Q: The target is a glycosyl transferase family 28 C-terminal domain-containing protein from Microbulbifer: MSLIFLTTGTRAPFDRLVRIVDHWAEKNPGVQIVAQIGTGRYRPRHIEATRFLCRGDYQVLARDCRLMIAHAGMGSVLSALEHGKPLVMMPRNDLHGECTNDHQFGTARRISGLPGVYTVHNAAQLIQRLDNHHELRAPDQMQASPRQLELAQFIMGFIKQLPQYESLEN

The starting nanobody, numbered sequentially, is: QVQLVESGGGLVQAEGSLRLSCLVSGDTIDSATMGWYRQAPGKQREFVARILVSDILDYADSVRGRFTISKDNSKKTLYLQMGSLQPEDTAVYYCRLNRDRQYWGQGTQVTVSS

Predicted structure:
């Protein structure tokens, strides 16, 4: 039984992402999905959703999952890299009334080149990645360029030196 | 094939305690999400507590701090320890197992008198 961990972070709702994944889960009942949905108003019917996860539970899910699905947040990227998990990432978009903070576009651009990160922008792209989720490669399973590996290591080393590293994951 | 049987319900006074049990037959519970839901008369079924497949515990806000969920894999049993019970906790309590599909028990009545 495959476990997928979905997180929208804790700062802003992302009902569009949660709704797409919940609909996909209806058609894929053999996959267990655990979701942190924050302040989202959509109530999923087919995935196991909670609003907030404590730091320890977040880390257990990141460690035990086959695949992470997340908003474009640095904490989610760091967690996926740390635990060697493929990450399907969807940036929030102002055209859908989603809140954009100071780091959204810059974060998405900087992290889309990282090994094991698969950026999607709409339902069709997300569903395609989920339908083929067994083919998504972890960062250590990819033939990343030396520059991609150096970037990933630099980002992980720099961020892990910050006292607030654990808070960035939420 | 898979069957869930709840027990432990009954009548209790406010501030009292009860422990519910859910025995699973026909499968293991090691790799499944299990939980408790409840339905009061005239209301929709609502989430109470669950243990996710990674052993993460999740509680509805209305019961956090008063209820404790646990399981015993060797006995194939899920438990709900309910403390500080209030009349608003009166409901039929259902056990749920979610693995390859959702399985539900028949429910056990909990009645909290004032």
């Amino acid at each position: 039984m495959s476990l997928i961990f979905l997180t929208t972070g804790t700062r802003a709702p992302f009902d569009r992402l949660v709704r797409i994944v919940d609909h996909w889960a209806e058609k894929n009942p053999g996959v267990q999905i655990v979701a942190q949905i924050g302040t989202g108003r959509y109530r999923p019917r087919h995935i196991e959703a909670t609003r907030f996860l404590c730091r320890g539970d977040y880390q257990v899910l990141a460690r035990d999952c086959r695949l992470m699905i997340a908003h474009a947040g640095m904490g989610s990227v760091l967690s996926a890299l740390e635990h060697g998990k493929p990450l399907v990432m969807m940036p929030r978009n102002d055209l859908h009334g989603e809140c954009t903070n100071d780091h959204q576009f810059g974060t998405a651009r900087r992290i889309s080149g990282l090994p094991g990160v698969y950026t999607v922008h709409n339902a069709a792209q997300l569903i395609q990645r989920l339908d083929n989720h067994h083919e998504l490669r972890a960062p250590d399973q990819m033939q990343a360029s030396p520059r991609q590996l150096e970037l990933a290591q630099f980002i992980m080393g720099f961020i892990k030196q910050l006292p607030q590293y654990e808070s960035l994951e939420n | 094939q898979v069957q869930l049987v709840e027990s432990g319900g009954g009548l209790v006074q406010a501030e009292g305690s009860l422990r519910l049990s859910c025995l699973v037959s026909g499968d293991t519970i090691d790799s499944a999400t299990m939980g408790w839901y409840r339905q009061a008369p005239g209301k929709q079924r609502e989430f109470v507590a669950r243990i996710l497949v990674s052993d993460i515990l999740d509680y509805a806000d209305s019961v956090r701090g008063r209820f404790t969920i646990s399981k015993d894999n060797s006995k194939k049993t899920l438990y709900l320890q309910m403390g500080s019970l209030q009349p608003e906790d009166t409901a039929v309590y259902y056990c749920r197992l979610n693995r390859d599909r959702q399985y539900w028990g028949q429910g056990t009545q909990v009645t909290v008198s004032s």

A: All structures and binding effects here are predicted by computer rather than measured.

Q: In the first round, can R96K+D100I out-bind the starting nanobody?

A: No, it is predicted to fall far short. In the parent, CDR3's Arg96 forms a salt bridge with target Glu48, while Asp100 grazes target Pro29. The variant has no reliable pose. Lysine keeps the charge but may not reproduce arginine's reach, though either substitution could be responsible.

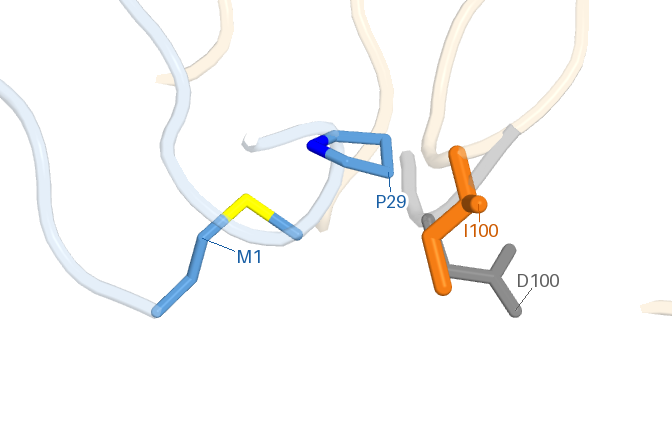
D100I near target Met1 and Pro29, with the old side chain gray, the new one orange and target residues blue. In every panel, a dashed line is a polar contact in that particular model; the discussion ignores those that don't recur across predictions.

Q: Is V53P+I56V an improvement over the parent sequence?

A: No, it's a large predicted step backward. In CDR2, Val53 rests against target Leu3 and Gln32, and Ile56 against the helix bearing target Asp57, Val60 and Leu61. No dependable pose emerges. The shorter Val56 may underfill that largely hydrophobic patch.

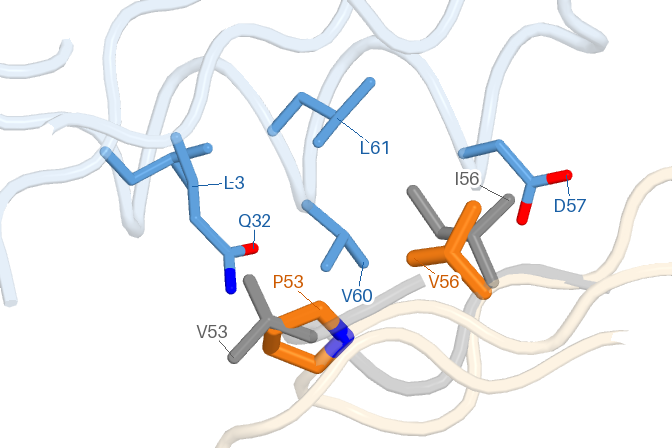
V53P+I56V overlaid on the parent pose, with target Leu3, Gln32, Val60 and Leu61.

Q: What is your verdict on R50M+V53Q: help, hindrance or neither?

A: A major hindrance, as modelled. CDR2's Arg50 pairs with target Glu48 and hydrogen-bonds to the backbone of target Ala49. Methionine can do neither, and Gln53 brings a polar group toward target Leu3. Either could explain why the variant finds no convincing placement.

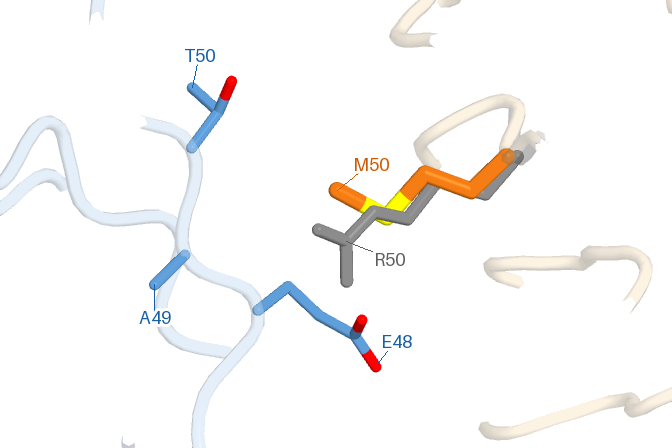
R50M overlaid on the parent pose, with target Glu48, Ala49 and Thr50.

Q: Can I order S31N+D100S without worrying about losing binding?

A: Yes, binding is predicted to improve. CDR1's Ser31 only brushes target Gln32, whereas the longer Asn31 settles against target Met1. Ser100 skims target Pro29 as aspartate does. The new contact or the removed charge could contribute, and both substitutions enter the parent sequence.

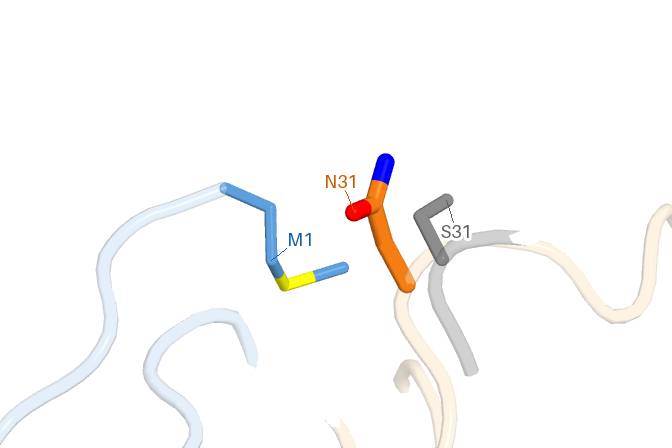
S31N beside target Met1.

Q: For S54D, which way does binding move?

A: Steeply downward in the prediction, with no trustworthy pose. CDR2's Ser54 hydrogen-bonds to target Asp64. Aspartate replaces that hydroxyl donor with a negative charge facing another, so repulsion is a likely cause.

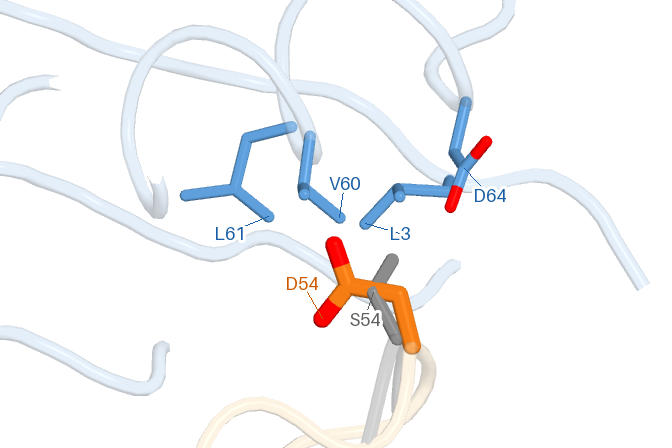
S54D overlaid on the parent pose, with target Leu61 and Asp64.

Q: Can T33R+R99V out-bind the parent sequence?

A: No, its computed binding falls far short. CDR1's Thr33 starts out hydrogen-bonded to target Gln32 and nestled against target Glu48, and CDR3's Arg99 bonds to that glutamine through its backbone. The variant cannot be placed with confidence. Arginine may be too bulky at position 33, despite the acid nearby.

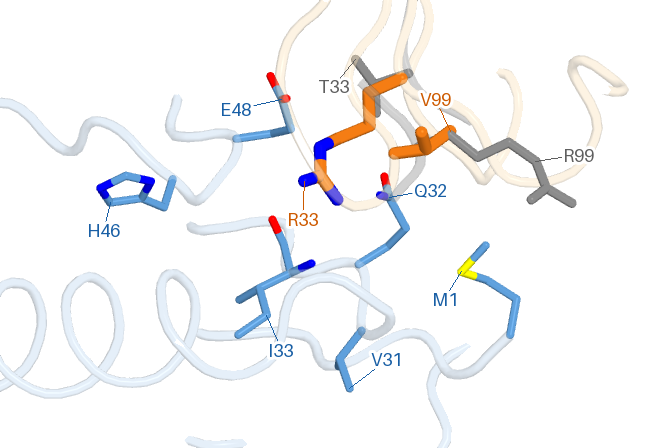
T33R+R99V overlaid on the parent pose, with target Met1, Gln32 and Glu48.

Q: Is I56L+L57F an improvement?

A: No, it's a big step backward in the model, leaving the pose uncertain. The nanobody's Ile56 sits on target Asp57, Val60 and Leu61, while its Leu57 has no lasting contact. Leucine's different branching might fit the helix poorly, or phenylalanine might disturb CDR2.

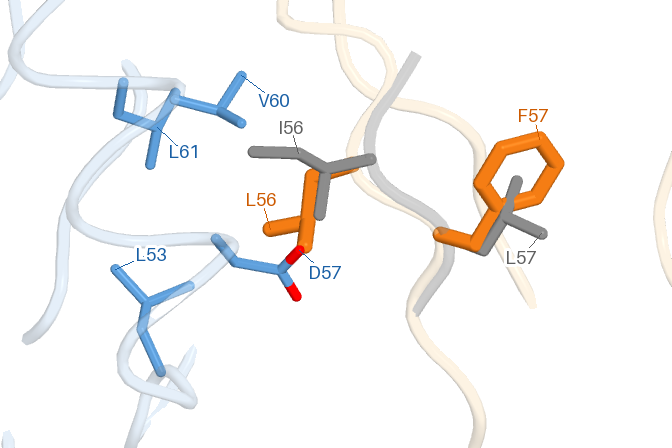
I56L+L57F overlaid on the parent pose, with target Asp57, Val60 and Leu61.

Q: Does N31L help, hinder or neither?

A: Neither, really, by prediction. Asn31 lies against target Met1, whereas Leu31 only brushes target Met1 and Gln32, and the nanobody's Thr33 loses its hydrogen bond to that glutamine. Extra hydrophobicity apparently buys nothing here, so Asn31 stays.

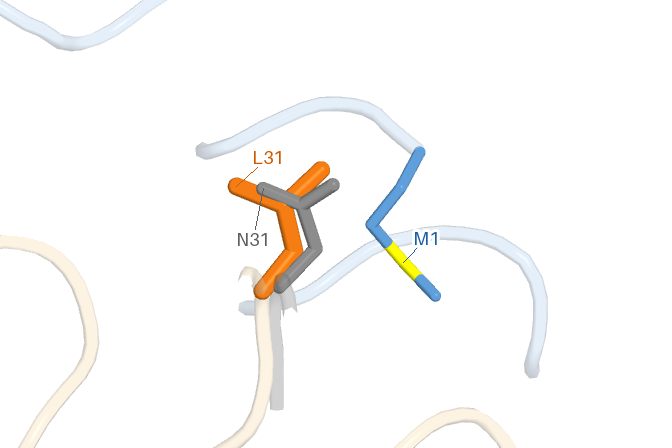
N31L beside target Met1.

Q: Can I safely order S54L+I56S?

A: No, binding is expected to drop sharply, and no credible pose appears. Leu54 cannot make serine's hydrogen bond to target Asp64, and Ser56 offers little to target Val60 and Leu61. The polar and hydrophobic roles are swapped, plausibly mismatching both sites.

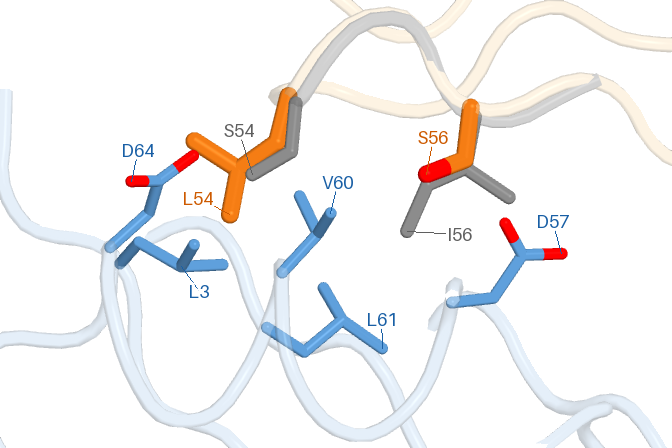
S54L+I56S overlaid on the parent pose, with target Val60, Leu61 and Asp64.

Q: Which direction does T33S+R96L take binding?

A: Far downward, as computed, with no settled pose. Leu96 cannot supply arginine's salt bridge to target Glu48, and Ser33 trims a side chain that touches target Gln32 and Glu48. The lost charge is the likelier cause, though the pair doesn't isolate it.

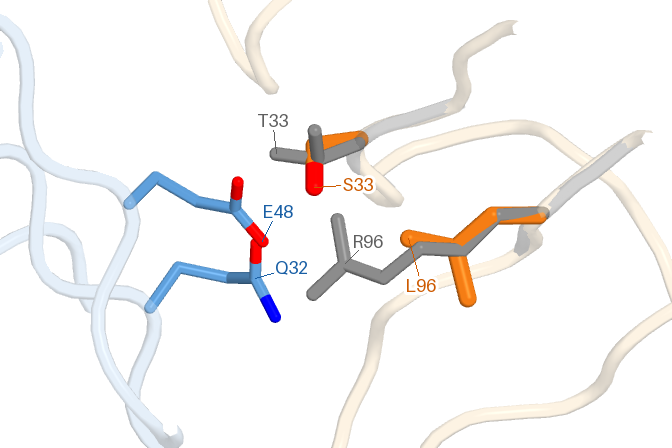
T33S+R96L overlaid on the parent pose, with target Gln32 and Glu48.

Q: Can V53P+N98R out-bind the parent sequence?

A: Yes, it is predicted to. CDR3's Asn98 hydrogen-bonds to target Glu48 and, through its backbone, to target Gln32. Arg98 instead lies against Glu48, forms a salt bridge with it and bonds to the backbone of target Arg45 and His46. Pro53 keeps valine's contact with target Leu3 and trades target Gln32 for Val34. The nanobody's Asn31 gains a backbone bond to Gln32, while its Thr33 and Arg99 lose their bonds there.

Arginine's charge and reach plausibly help, though the credit can't be divided. Both substitutions carry forward, and proline's acceptance here casts suspicion on I56V in the second round.

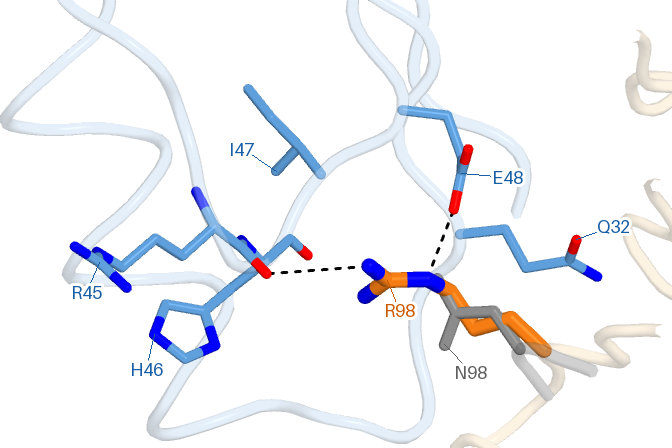
N98R with target Arg45, His46 and Glu48.

Q: Is R50P+S100I an improvement?

A: No, it's predicted to be much worse and has no reliable pose. Pro50 gives up arginine's bonds to target Glu48 and Ala49 and may distort the nanobody's strand. Ile100 adds bulk where serine just skims target Pro29 and Gly30.

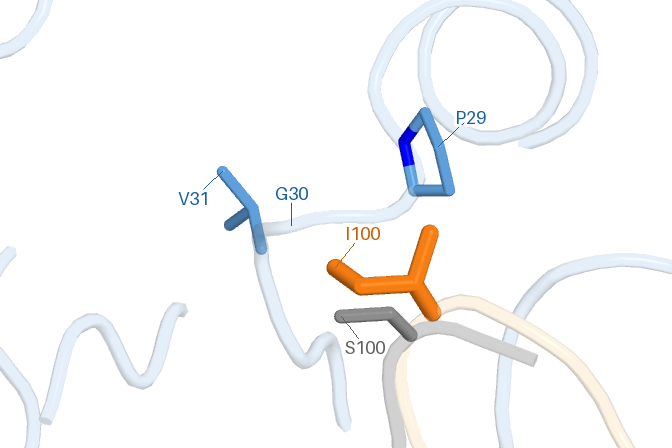
S100I overlaid on the parent pose, with target Pro29, Gly30 and Val31.

Q: What is your verdict on T33H+L52R?

A: A serious hindrance in the prediction. Thr33 and CDR2's Leu52 both lean on target Glu48, and their replacements yield no dependable pose. The larger side chains may crowd an acid already served by the nanobody's Arg50, Arg96 and Arg98.

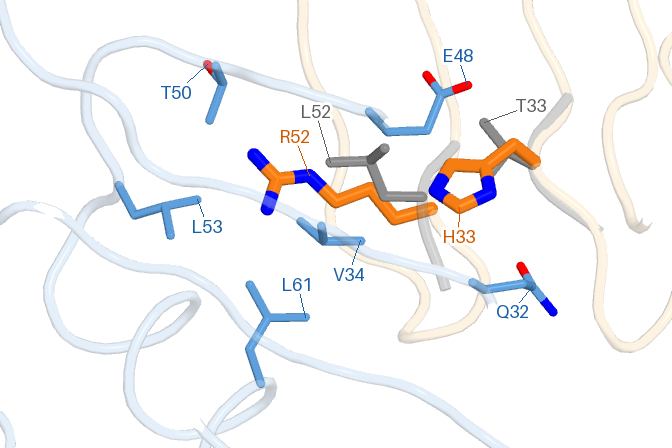
T33H+L52R overlaid on the parent pose, with target Gln32, Val34 and Glu48.

Q: Can I order M34I without losing binding?

A: Yes, predicted binding improves, and Ile34 joins the parent sequence. Neither methionine nor isoleucine at this CDR1 position holds a contact with the target, so contacts don't explain the gain. The position usually faces a nanobody's core, where isoleucine might steady the loop.

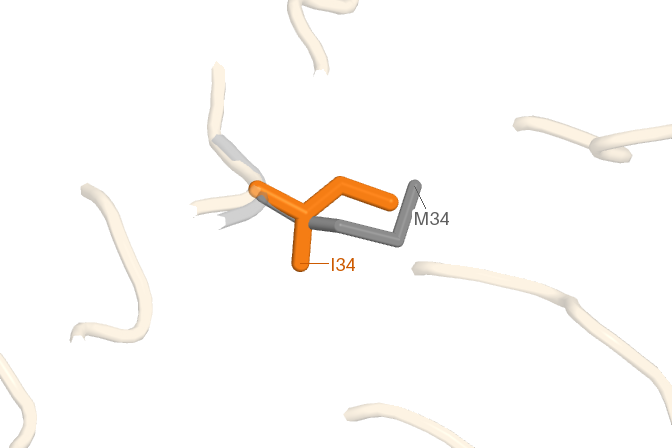
M34I, with no target residue close enough to draw.

Q: For R96E, which way does binding go?

A: Sharply downward, as modelled. Arg96 forms a salt bridge with target Glu48, whereas Glu96 makes no sustained target contact. This lone substitution shows that the position matters, probably through its pairing with the acid, in keeping with the earlier lysine and leucine variants.

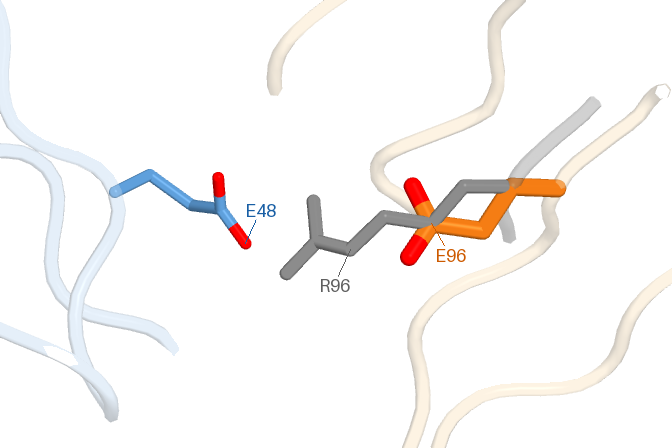
R96E near target Glu48.

Q: Can L52F+D58V out-bind the parent sequence?

A: No, it falls far short in the prediction, and the nanobody sits differently. Leu52 contacts target Val34 and Glu48, but Phe52 lands on target Asp57, Val60 and Leu61. CDR2's Asp58 hydrogen-bonds to target Thr50, while Val58 meets target Met1. The larger ring or the lost bond may unseat the original arrangement.

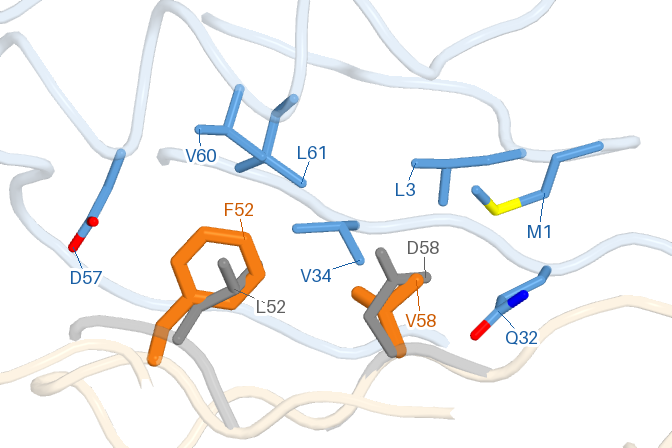
L52F+D58V, with the parent overlaid on the new pose, near target Met1, Val34, Val60 and Leu61.

Q: Is T33A+S100G an improvement?

A: Yes, a predicted improvement, and both are kept. Ala33 still touches target Glu48. Ser100 only grazes target Met1 and Pro29, but Gly100 makes a backbone hydrogen bond to target Gln32. That glutamine also gains contact with the nanobody's Pro53 and a bond to its Arg98 backbone, while losing the bond to its Asn31. Smaller residues may let the loops settle closer, though neither substitution is tested alone.

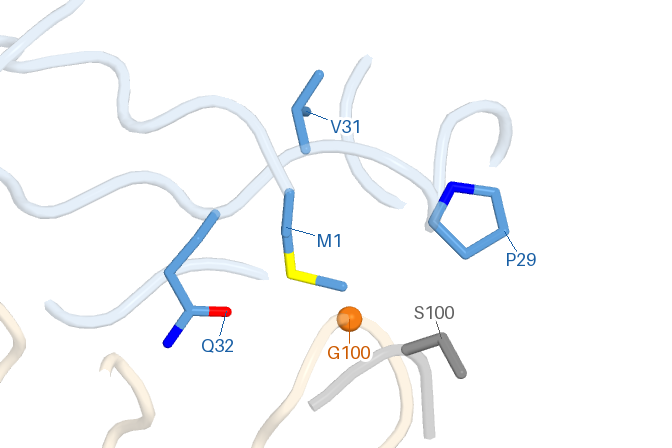
S100G with target Met1, Pro29 and Gln32.

Q: Which design is best overall?

A: The one carrying S31N+T33A+M34I+V53P+N98R+D100G, predicted to bind far better than the start, with a confidently modelled interface: QVQLVESGGGLVQAEGSLRLSCLVSGDTIDNAAIGWYRQAPGKQREFVARILPSDILDYADSVRGRFTISKDNSKKTLYLQMGSLQPEDTAVYYCRLRRGRQYWGQGTQVTVSS

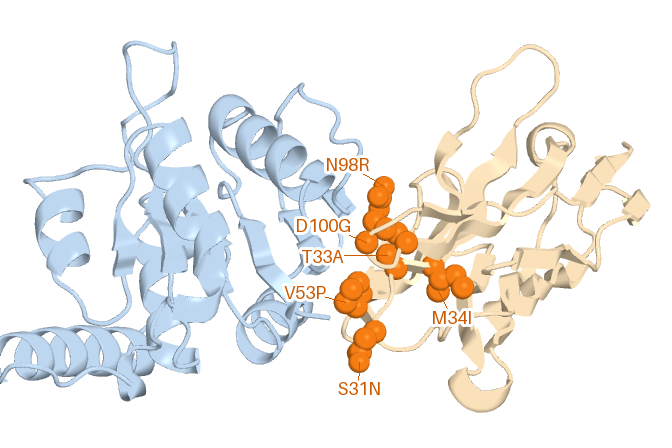
The final complex, with the target pale blue, the nanobody pale orange and side chains differing from the start as orange spheres.

Q: What does this target want from a binder?

A: The predictions favor arginines at nanobody positions 50, 96 and 98, surrounding target Glu48, with Arg50 and Arg98 also bonding to nearby target backbone. Compact Ala33 and aliphatic Leu52 rest against the same acid.

In CDR2, they favor Pro53 against target Leu3, Gln32 and Val34, a small hydrogen-bond donor at 54 for target Asp64, and isoleucine at 56 against the target helix. In CDR3, the backbones of Arg98 and Gly100 engage target Gln32, and Arg99 rests on target Met1. Away from the interface, Ile34 is preferred to methionine.

The clearest things to avoid are acids at nanobody positions 54 and 96, which face target acids. Replacing Arg50 or Ile56, enlarging 33 or 52, and placing isoleucine at 100 also fare badly in the predictions, although that evidence comes only from paired substitutions.